# Nanobody variants against an archaeal NIPSNAP domain protein

The target was a NIPSNAP domain-containing protein from an unclassified Candidatus Bathyarchaeota archaeon, and the sequence used may be just one domain of it. The site combined a helical surface with neighbouring β-strands. The binder was a 118-residue nanobody, numbered sequentially along its chain.

Target sequence: MIYLVIIEKLTPQGRKDFKKVLEWQKRFDEWLMSHGATWKSVRHFVAEVGEPAYETWLEYPNYTAIDEDEERSKKFAQDPEFLELISPMGEWFQRVNSRIVKEI

Starting nanobody: QVQLQESGGGLVQPGGSLRLSCAASGSNFKILASGWYRQVPGKERELVATISSDGNTKFADSARGRFTISRGNAKNTVYLQMNNLKPEDTAVYYCWSVFWDIFPSLTWGQGTQVTVSS

Backbone model:
């Protein structure tokens, strides 16, 4: 299994709007699933202790599935519906780190 | 991490032209699409124009025929050419990019003011 790990911080606006962030996250995950997302599962975490973080973990069966999601993202990157959906991401999150990890 | 820097806003008379620029910086990413929103205080944002990584462009009805969107040679700068400007084009213009580093994400620029007034 391959995991995509995305580590972000909430901006001040994202912390203020955190209830809306959670509602948006559900809609965003569902939209991607309904538009052919190739990940097997997605999980979101907030750090309880330590460095503040908002983490997303995506489980993929292989690198081909990741490549397919990239190609699908190219197809809808200009779609007004997608652009309206993704637009709060720029106000609420700051990307800290991202990585691909493989279970050994 | 992608960062966007806008420039080119200002004051212009009706019928005039402005060229907005948006420079992207960062590492380990592919830009899937870029574009511009505009916002008048107290109103909802309006999508103005988009350009895909392969050069496809789309425009709002209010901008079609007057505005063009293009990329620089190195593809890390996006331009909005605005011609025949009208008072209703007055707004803060924000550039944005949808990018892929391992997941589709979006970032905004800081905004640049465009004012069309005599």
């Amino acid at each position: 299994m391959i995991y995509l790990v995305i580590i972000e911080k909430l901006t001040p606006q994202g912390r203020k709007d955190f209830k809306k962030v959670l509602e948006w996250q559900k809609r965003f995950d569902e939209w991607l699933m309904s538009h052919g997302a190739t990940w097997k599962s997605v999980r979101h975490f907030v750090a309880e202790v330590g460095e503040p973080a908002y983490e997303t973990w995506l489980e993929y069966p292989n690198y081909t599935a990741i490549d397919e999601d990239e190609e699908r993202s190219k197809k809808f990157a200009q779609d007004p519906e997608f652009l309206e959906l993704i637009s709060p991401m720029g106000e609420w999150f700051q990307r800290v780190n991202s990585r691909i990890v493989k279970e050994i | 991490q992608v960062q966007l820097q806008e420039s080119g806003g200002g004051l212009v008379q009706p019928g005039g032209s402005l060229r907005l620029s948006c420079a992207a910086s960062g590492s380990n990413f592919k830009i899937l699409a870029s574009g511009w929103y505009r916002q008048v205080p107290g109103k909802e944002r309006e999508l103005v124009a988009t350009i895909s990584s392969d050069g496809n462009t789309k425009f709002a009805d209010s901008a079609r025929g007057r505005f063009t969107i293009s990329r620089g040679n190195a593809k890390n700068t996006v331009y909005l050419q605005m011609n025949n400007l009208k008072p209703e084009d007055t707004a803060v213009y924000y550039c944005w990019s949808v990018f892929w580093d391992i997941f589709p994400s979006l970032t905004w620029g800081q905004g640049t003011q465009v004012t069309v007034s005599s």

In the starting model, the binder's CDR1 lay along target residues Glu70 to Ala77, and CDR2 met target Gln78. CDR3 reached across the helices to the strands, including target Ile6, Arg95 and Ser98. All structures and changes in binding described here were computed, and none was measured. Each variant was made from the current lead, the best design up to that point, and compared with it.

## 1. S105G

Binder Ser105, in CDR3, hydrogen-bonded to target Arg95. Replacing it with glycine was predicted to strengthen binding, and the variant became the current lead. Gly105 only grazed the target, but binder Phe103 and Pro104 gained backbone hydrogen bonds to Arg95, and binder Phe99 settled against it. Glycine probably let the loop bring its backbone closer to the arginine.

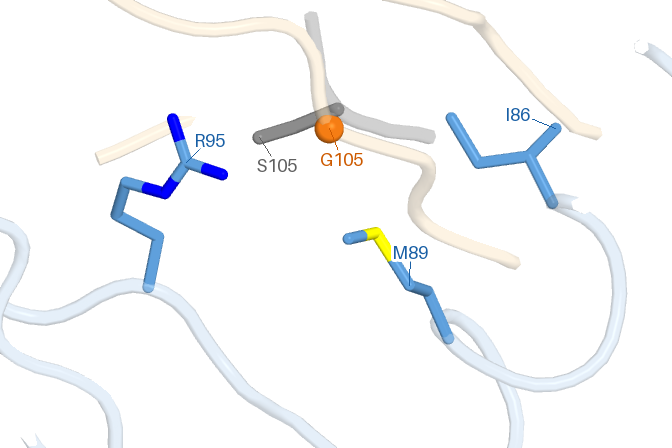
S105G near target Ile86, Met89 and Arg95, with the old side chain gray, the new one orange and target residues blue. The close-ups each come from a single predicted structure, whose polar contacts are dashed; a bond that most other predictions lack is treated as absent in the text.

## 2. W100N

Binder Trp100, in CDR3, rested against target Asp69, Glu70 and Ser73. With asparagine there, computed binding went down. Asn100 hydrogen-bonded to Ser73, but the salt bridge from binder Lys30 to target Glu70 disappeared. A small polar group apparently could not replace the broad ring covering this helix.

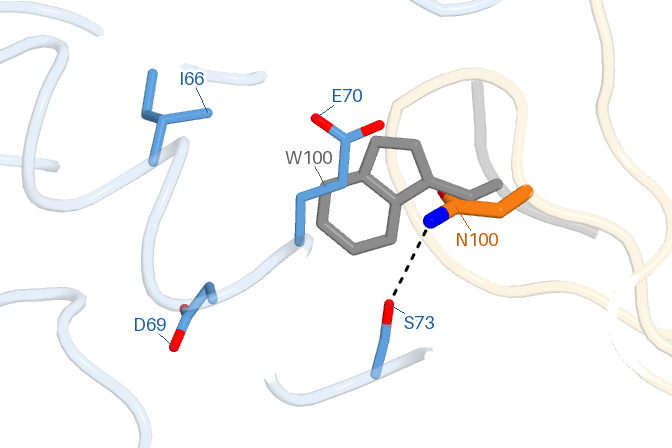
W100N beside target Ile66, Asp69, Glu70 and Ser73.

## 3. P104G

The backbone of binder Pro104, in CDR3, hydrogen-bonded to target Arg95. The glycine variant ranked far lower. Gly104 hardly reached Arg95, binder Asp101 lost its hydrogen bond to target Ser98, and binder Ile102 left target Ile6 and Ser98. Proline's rigidity had probably held the loop in shape against the strands.

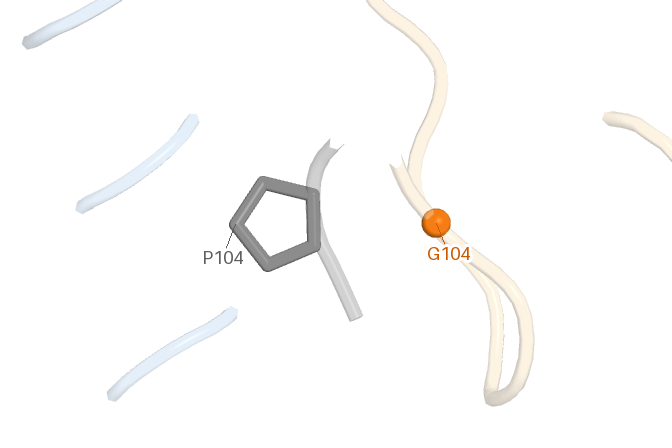
P104G, with the earlier binder superposed on the new pose and no target residue near enough to draw.

## 4. L32S

In CDR1, binder Leu32 lay against target Ser73 and Lys74. Serine was predicted to weaken binding. It merely brushed target Ala77, and the salt bridge between binder Lys30 and target Glu70 was lost. Leucine's nonpolar bulk, which can cover the aliphatic part of a lysine, likely helped seat CDR1.

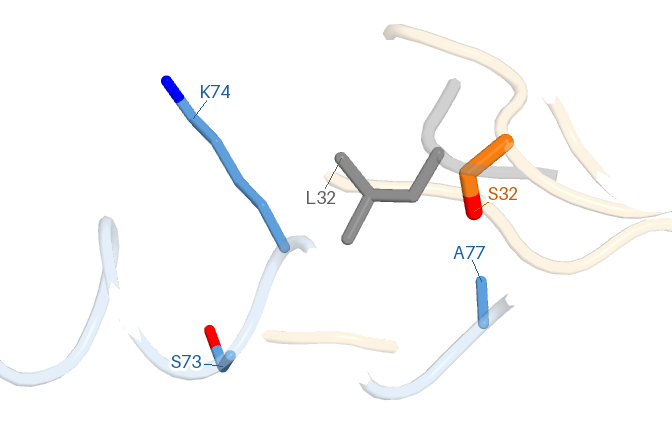
L32S with target Ser73, Lys74 and Ala77.

## 5. A33L

Binder Ala33, also in CDR1, touched target Ala77. Computed binding fell sharply with leucine. The nanobody adopted a different pose, with Leu33 against target Ile86 and Ser87, suggesting that the original arrangement had little room for a larger side chain.

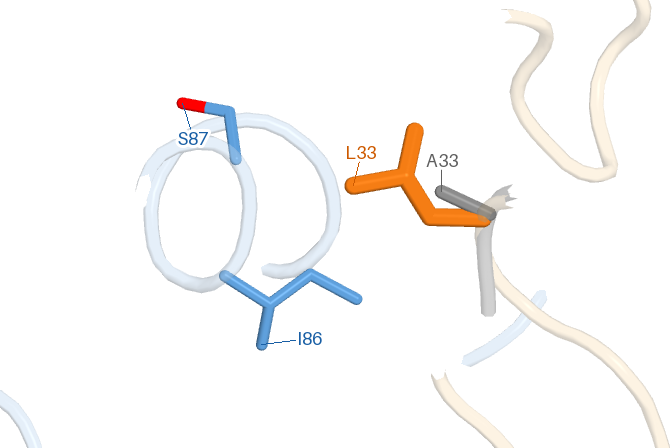
A33L near target Ile86 and Ser87, with the earlier binder superposed on the new pose.

## 6. S52N

Binder Ser52, in CDR2, sat against target Gln78. Asparagine left predicted binding essentially unchanged, and the replacement was not kept. Asn52 made the same contact, so either small polar residue seemed to fit.

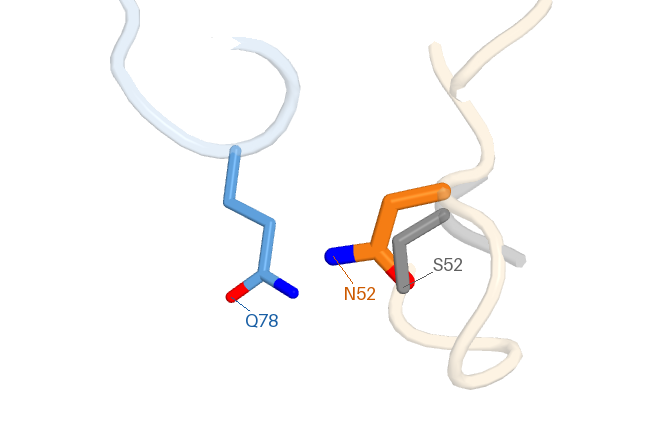
S52N next to target Gln78.

## 7. G105I

Binder Gly105 lay at the edge of contact with target Ile86, Met89 and Arg95. The isoleucine variant ranked much lower. Its placement was too uncertain for contacts to be read, though a β-branched residue may have hindered the loop shape that glycine allowed.

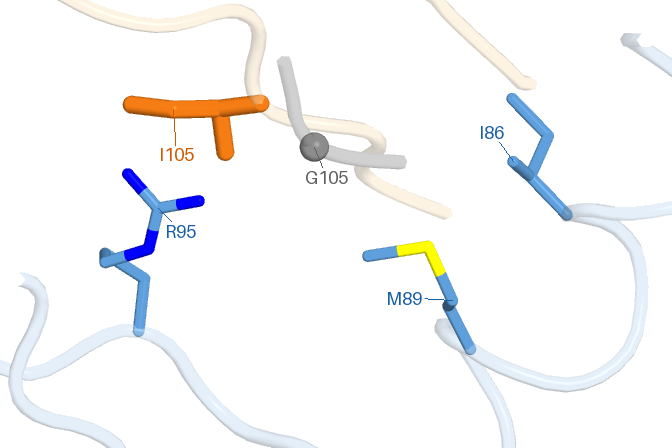
G105I with target Ile86, Met89 and Arg95.

## 8. F99S

The ring of binder Phe99, in CDR3, leaned on target Arg95. Serine was predicted to weaken binding greatly, and no reliable pose emerged. Aromatic rings pair well with arginine's flat, charged end, so losing that surface was a plausible cause.

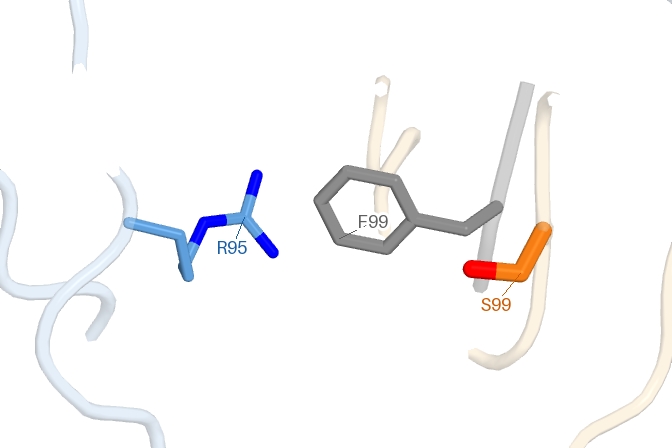
F99S beside target Arg95.

## 9. D101N

Binder Asp101, in CDR3, formed a salt bridge with target Arg95 and a hydrogen bond with target Ser98. With asparagine, computed binding dropped steeply. Asn101 kept the hydrogen bond but lost the salt bridge. Because the two side chains are nearly the same shape, the missing charge was the likeliest explanation.

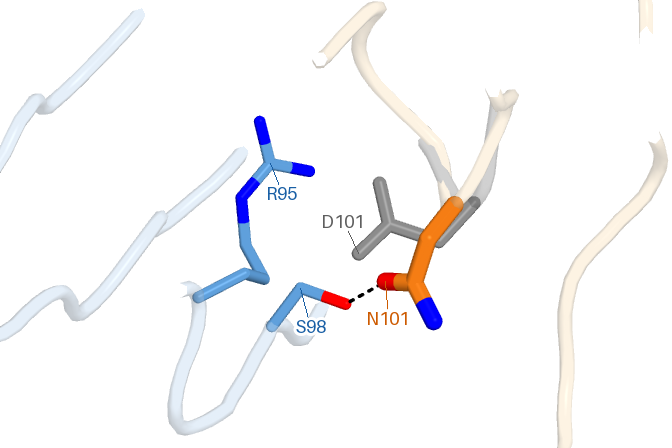
D101N with target Arg95 and Ser98.

## 10. L106F

Binder Leu106, in CDR3, contacted target Ile86 and Ser87. The phenylalanine variant ranked higher and became the current lead, retaining S105G. Phe106 met the same residues, perhaps covering this helical patch more fully. Binder Asn56 gained a hydrogen bond to target Gln78, while binder Arg45 lost its salt bridge to target Glu91, so the contacts alone did not settle the cause.

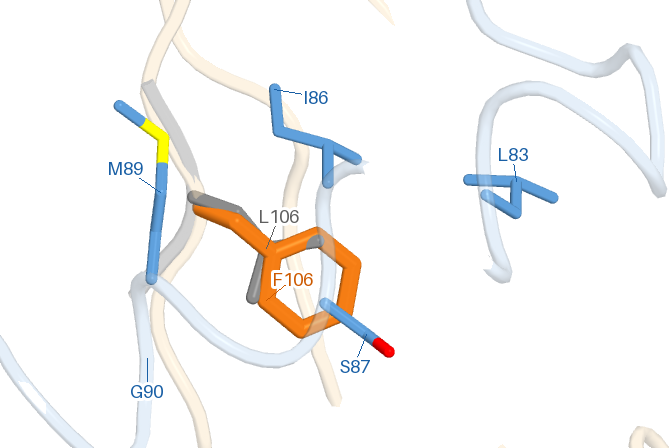
L106F among target Leu83, Ile86, Ser87, Met89 and Gly90.

## 11. D101L

In the new lead, binder Asp101 lay against target Arg95, keeping its salt bridge there and its hydrogen bond to target Ser98. Leucine lowered computed binding by a wide margin. The complex could not be modelled with confidence, but a nonpolar side chain could have supplied neither interaction.

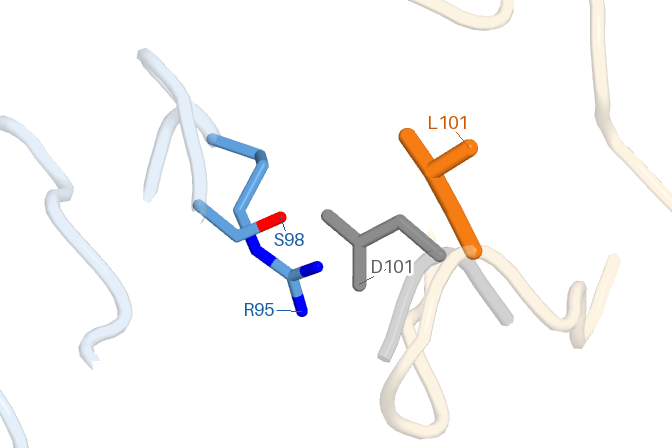
D101L near target Arg95 and Ser98.

## 12. F99Y

Binder Phe99 still rested on target Arg95. The tyrosine variant ranked about level with the current lead and was not carried forward. Tyr99 preserved the contact, which, given the serine result, suggested that the ring mattered and the added hydroxyl did little.

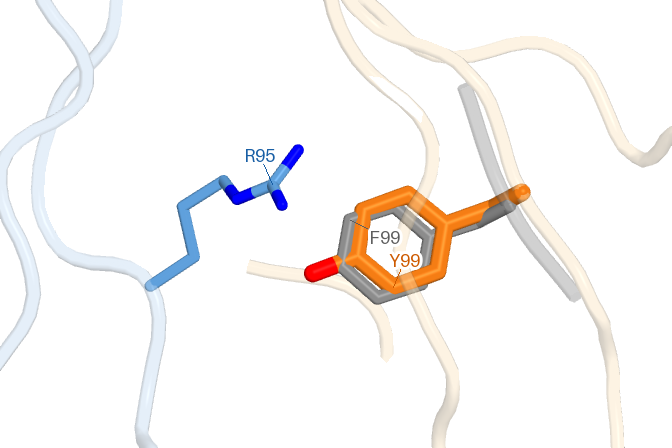
F99Y beside target Arg95.

## 13. I102G

Binder Ile102, in CDR3, touched target Leu4, Ile6, Ser98, Arg99 and Ile100. Computed binding went up with glycine, and this became the current lead, with S105G and L106F retained. Gly102 made only glancing contact. However, binder Asp101 now hydrogen-bonded to target Ser98 through a backbone interaction, and binder Val98 reached target Phe82. Less bulk or more backbone freedom may have let the loop settle, outweighing the lost hydrophobic contacts.

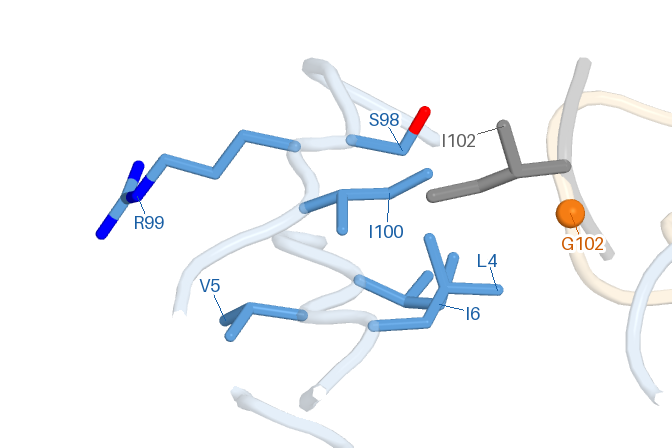
I102G with target Leu4, Val5, Ile6, Ser98, Arg99 and Ile100.

## 14. S52H

Binder Ser52 still contacted target Gln78. Histidine was predicted to weaken binding. His52 hydrogen-bonded to Gln78 and the backbone of target Lys74, but binder Thr50 lost its hydrogen bond to Gln78, and framework Leu47 of the binder left target Pro80 and Leu83. Unlike asparagine, the ring seemed large enough to displace existing contacts.

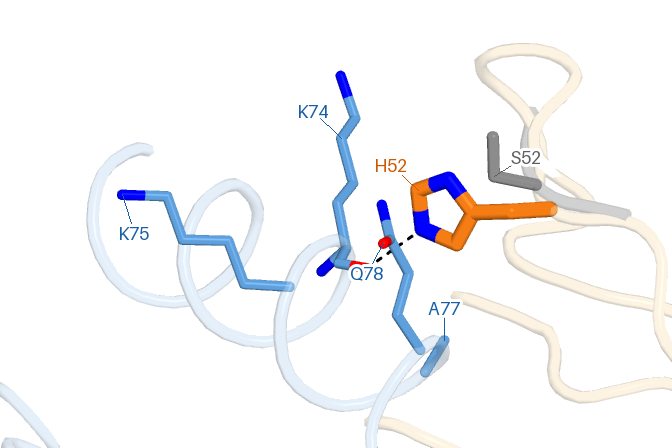
S52H with target Lys74, Lys75, Ala77 and Gln78.

## 15. A33R

Binder Ala33 remained against target Ala77. The arginine variant ranked far below the current lead. Arg33 hydrogen-bonded to target Gln78 and the backbone of Ala77, yet the same binder Thr50 and Leu47 contacts were lost as with S52H. As with leucine at this position, crowding was the probable cause.

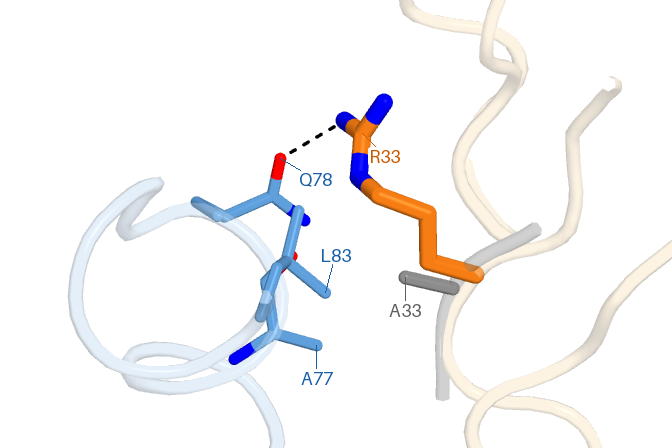
A33R near target Ala77, Gln78 and Leu83.

## 16. D101E

Binder Asp101 held its salt bridge to target Arg95 and a backbone hydrogen bond with target Ser98. Glutamate reduced computed binding. Although still acidic, Glu101 made neither interaction and only skimmed the strands. The extra methylene likely misplaced the carboxylate, so length appeared to matter as well as charge.

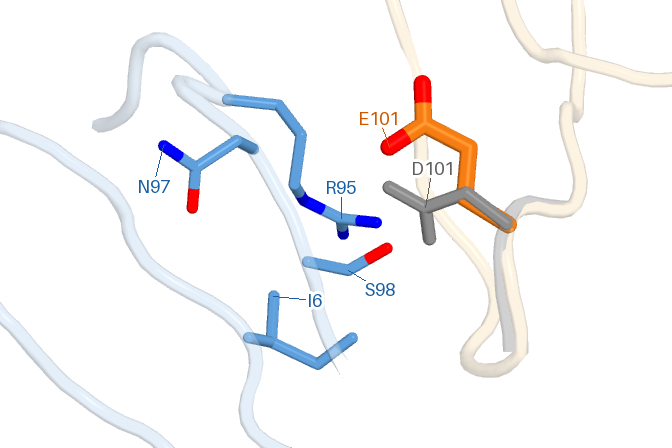
D101E with target Ile6, Arg95, Asn97 and Ser98.

## 17. G105I

This replacement was repeated in the lead that now carried L106F and I102G, where binder Gly105 still lay just within reach of target Ile86, Met89 and Arg95. The variant ranked lower, though by less than before. Ile105 pressed against Arg95, while binder Phe99 lost its contact there and binder Val98 left target Phe82. The side chain seemed to compete with its neighbours for space.

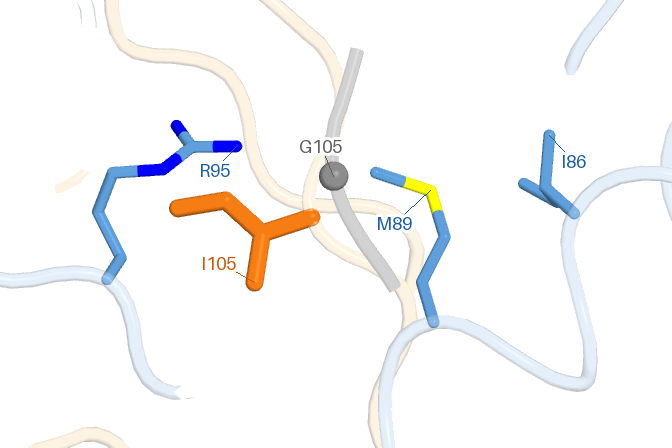
G105I in the later background, with target Ile86, Met89 and Arg95.

## 18. T57N

Binder Thr57, in CDR2, scarcely touched target Gln78. Asparagine made no clear difference to computed binding and was not adopted. Asn57 stayed equally peripheral, which probably explained the tolerance.

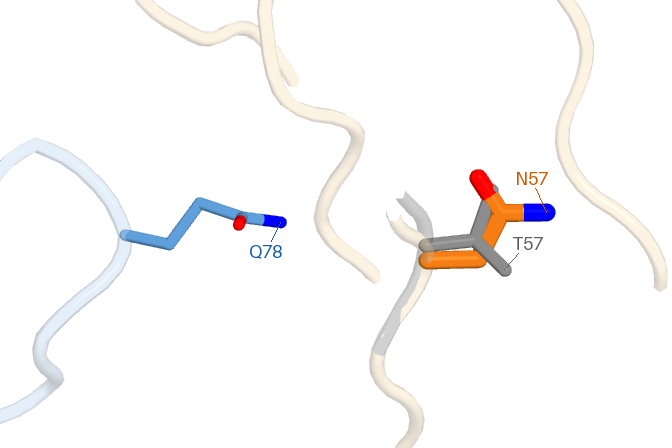
T57N near target Gln78.

## 19. K58R

Binder Lys58, also in CDR2, had only marginal contact with target Gln78. Predicted binding held steady with arginine, so the current lead stayed. Arg58 lay more closely against Gln78, but this contact at the rim appeared to add little.

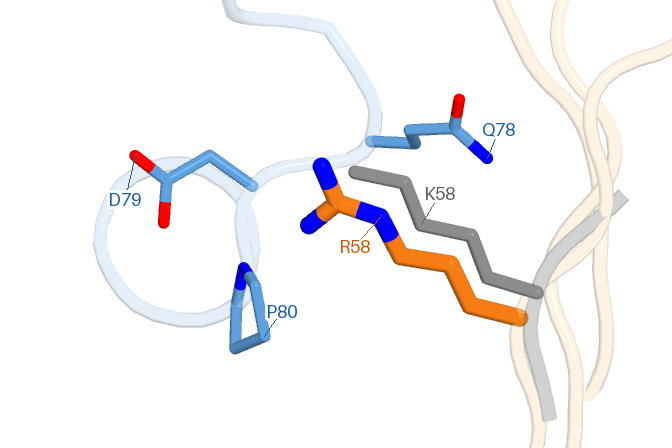
K58R with target Gln78, Asp79 and Pro80.

## The resulting design and what the target favors

The best design carried S105G, L106F and I102G, all in CDR3. It ranked far higher than the starting nanobody, and its interface was predicted with confidence.

Final nanobody: QVQLQESGGGLVQPGGSLRLSCAASGSNFKILASGWYRQVPGKERELVATISSDGNTKFADSARGRFTISRGNAKNTVYLQMNNLKPEDTAVYYCWSVFWDGFPGFTWGQGTQVTVSS

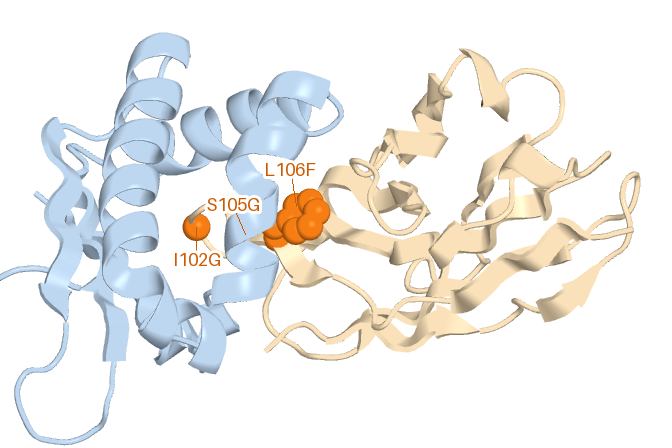
The whole final complex, with the target pale blue, the binder pale orange and side chains that differ from the start as orange spheres.

The predictions favored a CDR3 organized around target Arg95: aspartate at binder position 101 for the salt bridge, an aromatic ring at 99, and proline at 104 to shape the hydrogen-bonding backbone. Glycine was preferred at binder positions 102 and 105, even at the cost of direct contacts. Binder Phe103 lay among target Ile6, Phe28, Leu32 and Leu58, but was never varied.

Along the helices, the predictions favored substantial hydrophobic side chains: binder Trp100 over target Asp69, Glu70 and Ser73, binder Leu32 over Ser73 and Lys74, and binder Phe106 over Ile86 and Ser87. Near target Ala77 and Gln78 they favored small residues, with alanine at binder position 33 and serine or asparagine at 52. Binder positions 57 and 58 tolerated the conservative replacements tried.

In the binder, the predictions argued against neutralizing or lengthening Asp101, loosening Pro104, shrinking Leu32, Phe99 or Trp100 to small polar residues, and adding bulk at 33, 52 or 105, even where a larger side chain made new contacts of its own.